# Editing a minibinder against a Pelagibius PAS domain

A proline at the start of a short helix marked the binding site on the target, a PAS domain-containing protein from Pelagibius. Around it lay nonpolar side chains from loops and strands, along with several charged residues.

Target sequence: MNHNVPADRGGPLLALKSPINQQGLEYWNRKRGNRRMPARADIEPAEFLKILPHIFLLDVQAKPLDFRYRLIGTKMDEHMMGSYTGLWMSQIAHQKAPSRIWSSCRRVTEERVPLSSDTPYVGKNKEFLTTEDLILPLSDDDDQVNMLLVTVGFV

Starting binder, a helical design of 69 residues: RSRRRFERYVRQLERAAERVRREEGEDGEEFLEEALEFILWWYMDYLSREEEREFRAMIRRILREFRRQ

In silico complex, binder last:
Amino acid sequence: MNHNVPADRGGPLLALKSPINQQGLEYWNRKRGNRRMPARADIEPAEFLKILPHIFLLDVQAKPLDFRYRLIGTKMDEHMMGSYTGLWMSQIAHQKAPSRIWSSCRRVTEERVPLSSDTPYVGKNKEFLTTEDLILPLSDDDDQVNMLLVTVGFV
Amino acid sequence: RSRRRFERYVRQLERAAERVRREEGEDGEEFLEEALEFILWWYMDYLSREEEREFRAMIRRILREFRRQ
């Protein structure tokens, strides 16, 4: 039986479908070592260049809780039908609470472990598509989450 | 001290260019441009206004040199 048990066990076990997300989780686990989470400073972007077009970064505001898009990879821009860079998640109708992405980001922030979520969306040609979203927490003090690194696999 | 940190960040730009050339060859320019933009945004909070200008200039220089090979 698989457990998605947080932090105290050195990281959760996630069944991921996308190679992008498998690589993201592997990298995140490697950089955190024995801690719950890596700091942003532990991440060397040149070490995972293949993943970068498939990610977005969120700044975490604790009070009130909110998430701001810092950067959106070019593959993500194509599928999001626009740019959310600089916007707060609370300002986006389909993402503000109580959305699935909001709940997933909140849960990762509170539990300080990775989470995988499947997100349906309608593409530019009205096709029905699904993404596998891996949400990875980052923390400068191994306690308070201050950034979320999200890797997105198309499945 | 802050200059040493800045130089570490600049090395990430250089490492990205080296890896893209090695792995993608000449066809990697668009991917490299994207990677350099991510590296800028990854470090943005740590950069003063002057350091950001210098960082962006380095990105442009790296892309020019990549195109000429």

All structures and binding outcomes here were computed predictions, and none was measured in an experiment.

In the starting model, binder helix 2 ran across that proline, target P45, and the nonpolar patch that included target L52, I55 and L71. Binder helix 1 met the target between E44 and L49. Each mutant was made from, and compared with, the best design up to that point, called the parent sequence.

## 1. E34P and I39Y

With E34P and I39Y in helix 2, predicted binding was much weaker, and neither edit was kept. Binder E34 had hydrogen-bonded to the side chain and backbone of target T74, whereas proline only grazed target L52. Tyrosine preserved the isoleucine's contact with target P45 and added a hydrogen bond to target E44, but binder Q12 and R15 lost their hold on that glutamate. Proline may have strained the helix, or tyrosine may have displaced helix 1; the two effects were not separated.

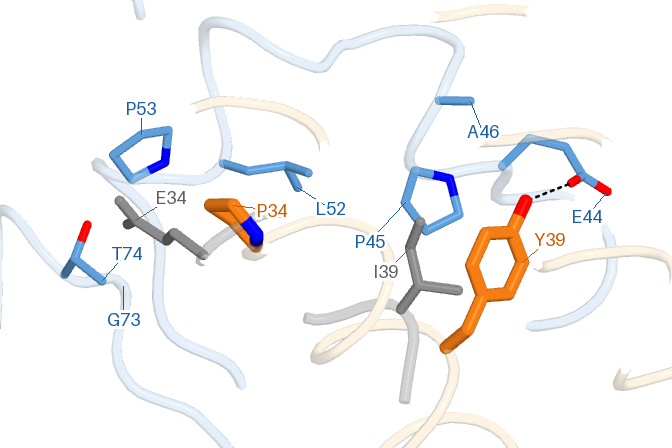
E34P and I39Y, with old side chains in gray, new ones in orange and target residues, including E44, P45, L52 and T74, in blue. The close-ups each come from a single predicted structure, whose polar contacts are dashed; the text follows the consensus of the predictions, so the two can differ.

## 2. F38L

The helix 2 edit F38L raised predicted affinity, and this mutant became the parent sequence. Phenylalanine had lain against target L52, I55 and L71, while leucine sat against L52, P53 and T74. One turn along, binder W42 gained contacts with target F48, I55 and L71, although binder F31 lost target P53. The smaller side chain probably left room for the tryptophan to settle into the nonpolar patch.

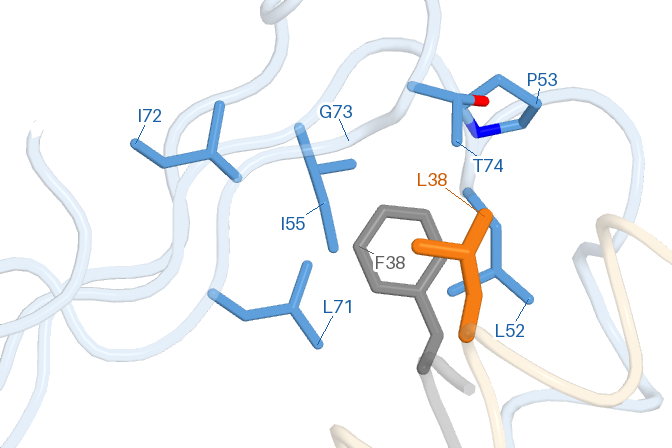
F38L among target L52, P53, I55, L71 and T74.

## 3. R15H and Y43V

Combining R15H in helix 1 with Y43V in helix 2 made the design far less likely to bind, by the model. Arginine had formed salt bridges with target E44 and E47, but histidine found no lasting partner. Valine gave up the tyrosine's contact with target P45 and only brushed target R40. Either the missing charge pairs or the reduced cover over the proline could have been responsible. Both edits were dropped.

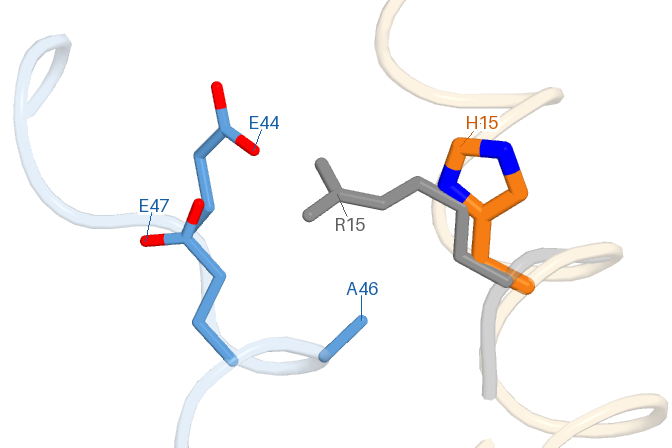
R15H beside target E44, A46 and E47.

## 4. F31Y

Predicted binding was essentially unchanged by F31Y in helix 2. The phenylalanine had rested on target L49 and K50, and the tyrosine instead hydrogen-bonded to the backbone of K50. This looked like an even exchange of nonpolar contact for a polar one, and the parent sequence kept F31.

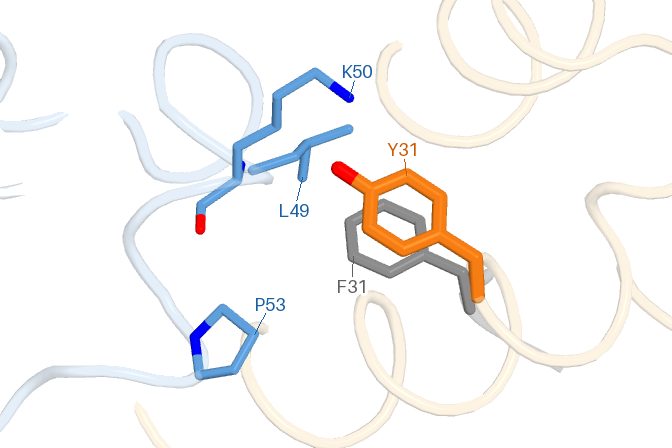
F31Y with target L49, K50 and P53.

## 5. R19L

The helix 1 mutant R19L was about as likely to bind as the parent sequence, by the model, and was not adopted. Arginine had hydrogen-bonded to the backbone of target A46 and leaned on target L49, both of which leucine scarcely reached. The hydrogen bond may have been worth little, as is common where water competes for the same groups.

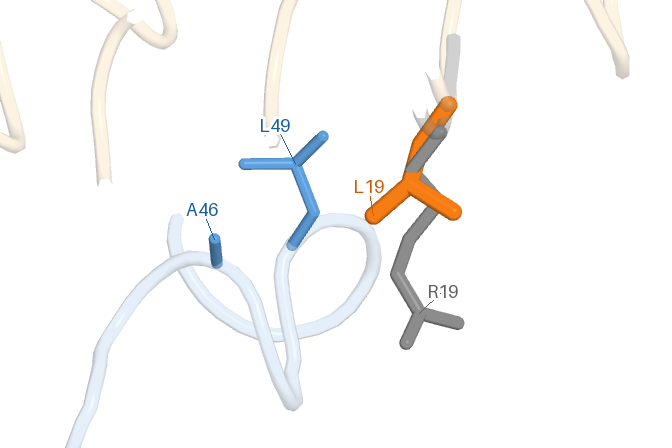
R19L next to target A46 and L49.

## 6. L38F and Y46M

The modelled interface deteriorated with L38F and Y46M in helix 2, so the parent sequence stood. Phenylalanine returned to target L52, I55 and L71, and binder W42 lost target F48 and I55. Methionine lay against target R40, as tyrosine had. A cost from Y46M could not be excluded, but the result mirrored mutant 2 and supported the idea that a ring at binder position 38 competed with the tryptophan for space.

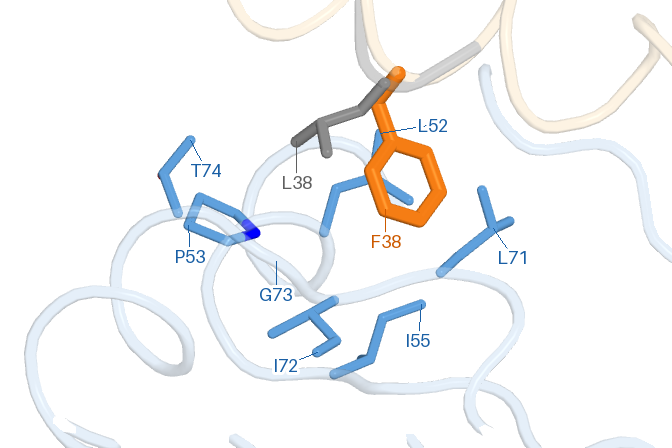
L38F among target L52, P53, I55, L71 and T74.

## 7. Q12A and A35K

Predicted affinity fell when Q12A in helix 1 was paired with A35K in helix 2, and the pair was discarded. Glutamine had touched target E44 and P45 and hydrogen-bonded to the backbone of target A46; alanine retained only a faint contact with A46. Lysine extended to target L49 and P53, where the original alanine had hardly met the surface, but binder F31 lost target L49. The lost hydrogen bond and a charge placed beside nonpolar residues were both plausible causes.

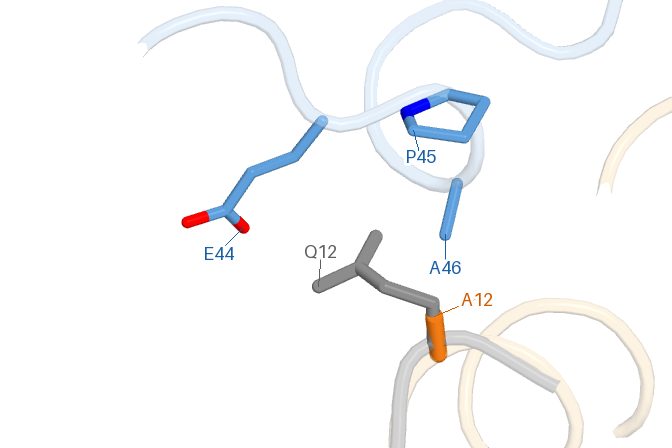
Q12A facing target E44, P45 and A46.

## 8. A35I and Y46Q

With A35I and Y46Q in helix 2, the modelled interface improved, and both edits entered the parent sequence. Alanine had only skimmed target L49 and L52, whereas isoleucine made firm contact with both and with target P53. Glutamine took over the tyrosine's contact with target R40. The contacts suggested that better filling of the nonpolar loop surface explained the gain, although neither edit was tested alone.

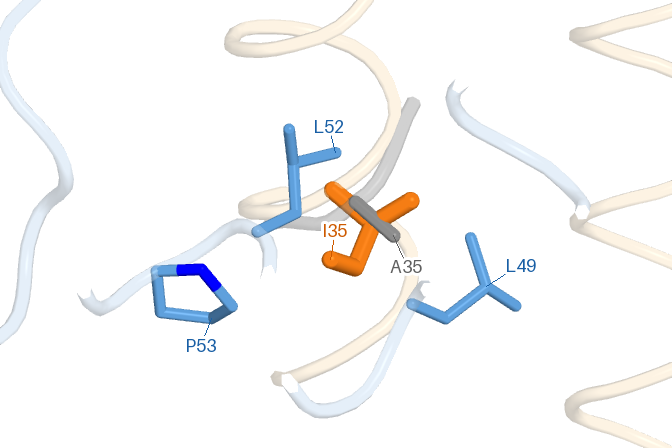
A35I against target L49, L52 and P53.

## 9. R19A

The predicted effect of R19A in helix 1 was neutral. In the parent sequence, arginine now hydrogen-bonded to the backbones of target A46 and E47 and lay on target L49. Alanine kept just a marginal contact with L49. As with leucine in mutant 5, these interactions appeared dispensable, though the binder retained R19.

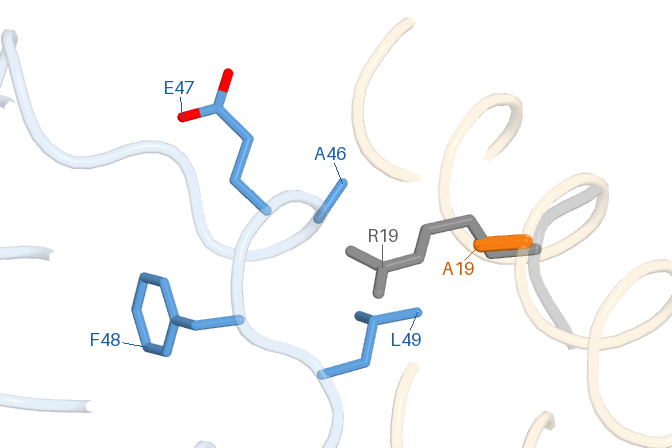
R19A near target A46, E47, F48 and L49.

## 10. W42F

Predicted affinity held steady with W42F in helix 2, and the edit was not carried forward. Like tryptophan, phenylalanine contacted target I43, P45, L57 and L71, and its backbone hydrogen-bonded to target R40. It no longer reached target F48, I55 or L149. A smaller aromatic ring seemed sufficient, which also suggested that the tryptophan's added contacts were not the whole explanation for mutant 2.

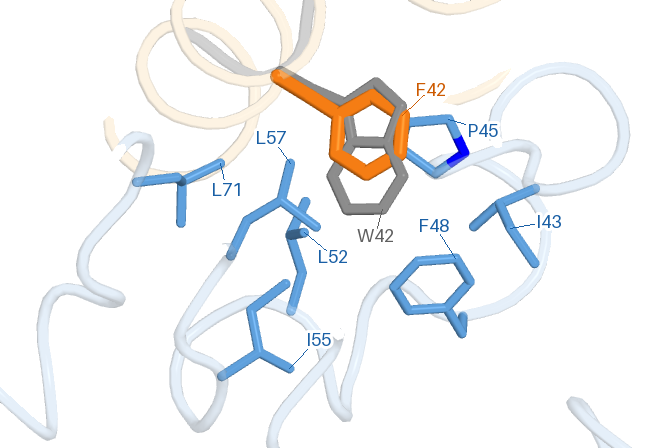
W42F surrounded by target I43, P45, F48, I55, L57 and L71.

## 11. R15L

In helix 1, R15L left predicted binding about where it was, and the parent sequence stayed the same. The salt bridges to target E44 and E47 disappeared, and leucine made only glancing contact with target A46. Those charge pairs were thus apparently not essential. By inference, the large loss in mutant 3 came from Y43V, from something particular to histidine, or from their combination.

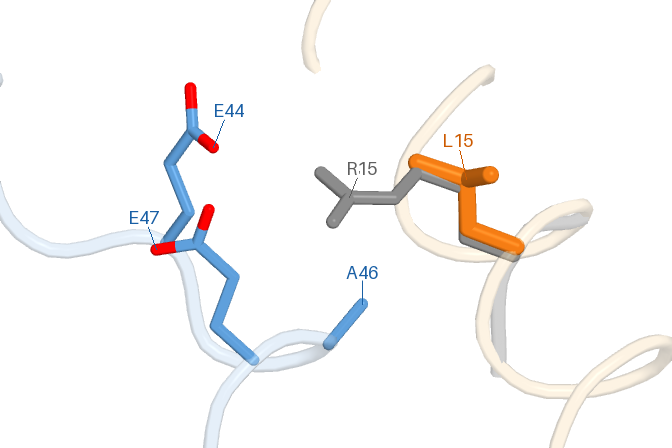
R15L beside target E44, A46 and E47.

## 12. A16L

The helix 1 edit A16L weakened predicted binding and was rejected. Leucine kept the alanine's contact with target L49 and added one with target A46. A turn away, however, binder Q12 lost its contacts with target E44 and P45 and its hydrogen bond to the A46 backbone. The larger side chain probably propped the helix away from the target, costing more than the new contact supplied.

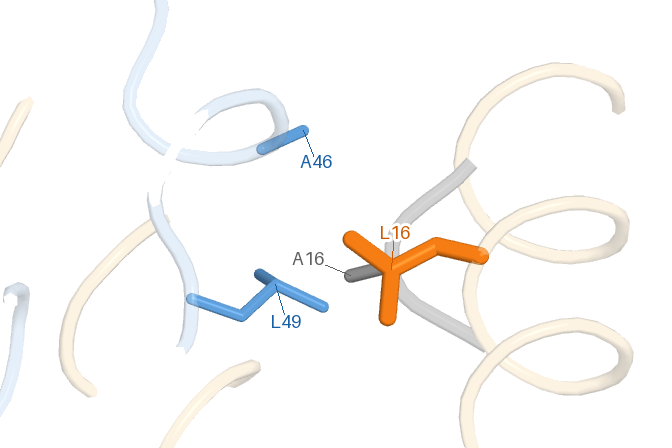
A16L with target A46 and L49.

## 13. W41R

The modelled interface was neither better nor worse with W41R in helix 2. Tryptophan had touched target L71 and T85, and arginine maintained only the L71 contact. Its long aliphatic stem may have stood in for the ring against that leucine. The parent sequence kept W41.

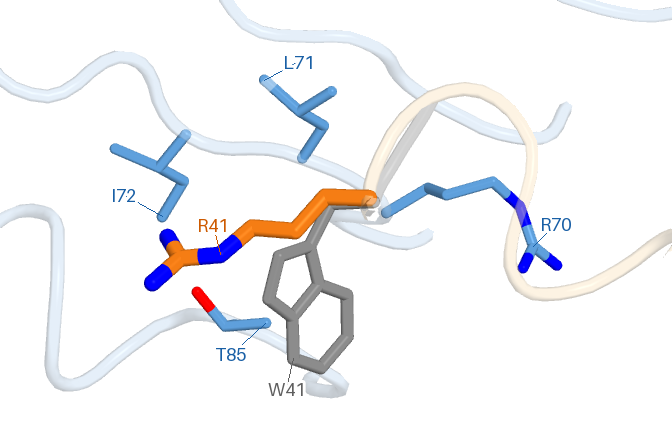
W41R near target R70, L71, I72 and T85.

## 14. W41R and W42F

Made together, the helix 2 edits W41R and W42F had no appreciable predicted effect, and neither was retained. Arginine again contacted target L71 and this time formed a salt bridge with target D77. Phenylalanine made the same reduced set of contacts as in mutant 10. The site therefore seemed to need neither tryptophan specifically, and the added salt bridge brought no evident net benefit.

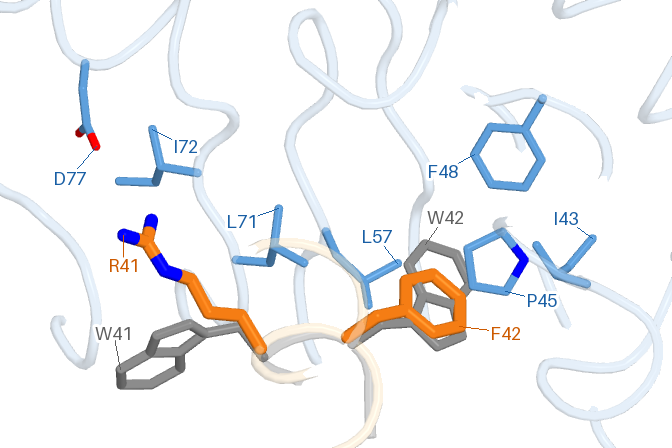
W41R and W42F with target I43, P45, L57, L71 and D77.

## 15. E51Q

No real change in predicted affinity followed E51Q in helix 3. Neither glutamate nor glutamine made persistent contact with the target, which fitted the neutral result. Binder W41 lost its contact with target T85 at no apparent cost, and the edit was set aside.

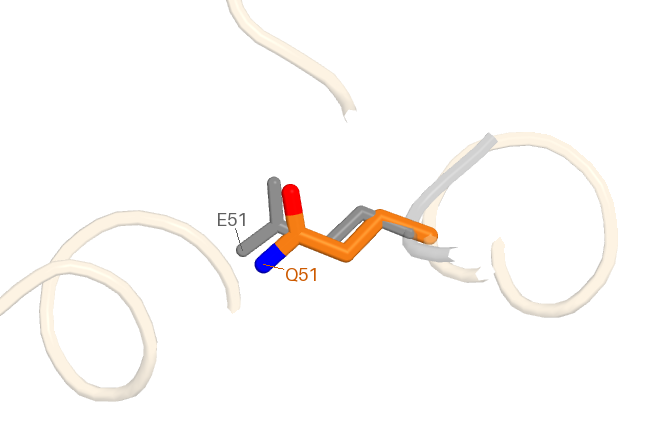
E51Q, with no target residue near enough to be drawn.

## 16. L38Y and W41E

The predicted effect of L38Y with W41E, both in helix 2, was strongly negative, and the mutant was abandoned. Tyrosine left the leucine's place on target L52 and P53 and lay on target G73 and T74, hydrogen-bonding to the T74 backbone. Glutamate lost the tryptophan's contacts with target L71 and T85, making only a hydrogen bond from its backbone to target R70. Binder I35 also lost target P53, and binder W42 lost target L71. The new polar bonds apparently could not replace so much nonpolar contact, though each edit's share remained unknown.

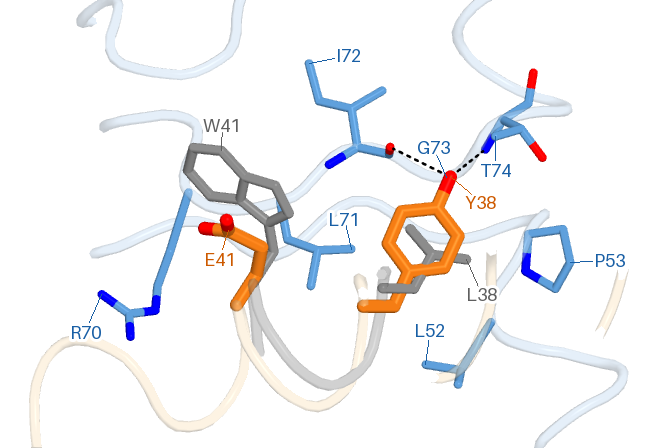
L38Y and W41E among target L52, P53, R70, L71, G73 and T74.

## 17. Q12F

Predicted affinity fell sharply with Q12F in helix 1, and the parent sequence was retained. Glutamine had fitted against target E44, P45 and A46 and hydrogen-bonded to the A46 backbone. Phenylalanine, whose side chain cannot form that bond, touched only E44, and binder W41 also lost target T85. This single edit suggested that the spot suited a slender polar side chain, in keeping with the loss seen when Q12A was part of mutant 7.

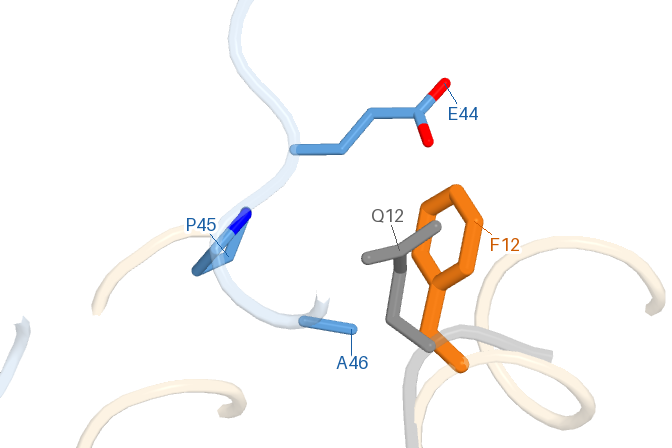
Q12F facing target E44, P45 and A46.

## The final design

The best design overall was mutant 8, which carried A35I, F38L and Y46Q. Its predicted binding was much stronger than that of the starting binder, and its interface was modelled with confidence.

Final sequence: RSRRRFERYVRQLERAAERVRREEGEDGEEFLEEILELILWWYMDQLSREEEREFRAMIRRILREFRRQ

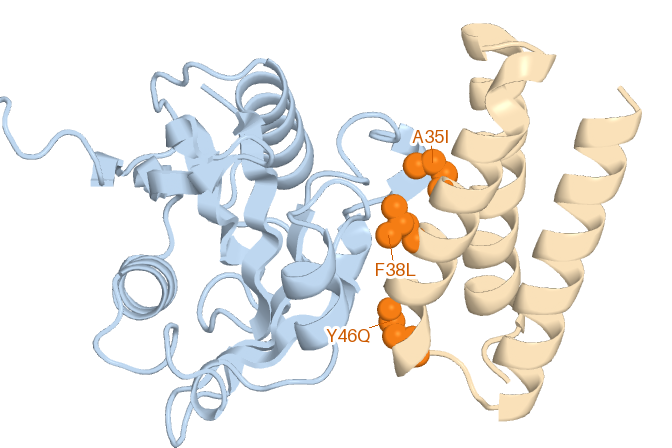
The whole final complex, with the target in pale blue, the binder in pale orange and side chains that differ from the start as orange spheres.

## What the target wants from a binder

The predictions favored a helix that covered the target's nonpolar patch with side chains sized to fit together. At binder position 38, leucine did better than phenylalanine. Isoleucine at position 35, against target L49, L52 and P53, was favored in combination with Y46Q. Position 42 accepted either tryptophan or phenylalanine over target I43, P45, L57 and L71, and position 41 accepted tryptophan or arginine against target L71.

On helix 1, the predictions favored glutamine at position 12, bonded to the backbone of target A46, and a small residue at position 16. Binder R15 and R19 could each be replaced by leucine at little predicted cost. Binder E34 at target T74, and binder I39 and Y43 at target P45, appeared worth keeping, although they were changed only in paired edits. Binder D45 formed salt bridges with target R40 and R70 but was never varied.

The predictions disfavored bulky side chains at binder positions 12 and 16 and aromatic rings at 38. On the weaker evidence of paired edits, they also argued against proline at 34, lysine at 35, glutamate at 41 and valine at 43. An added contact was generally not favored when it displaced those of neighboring binder residues.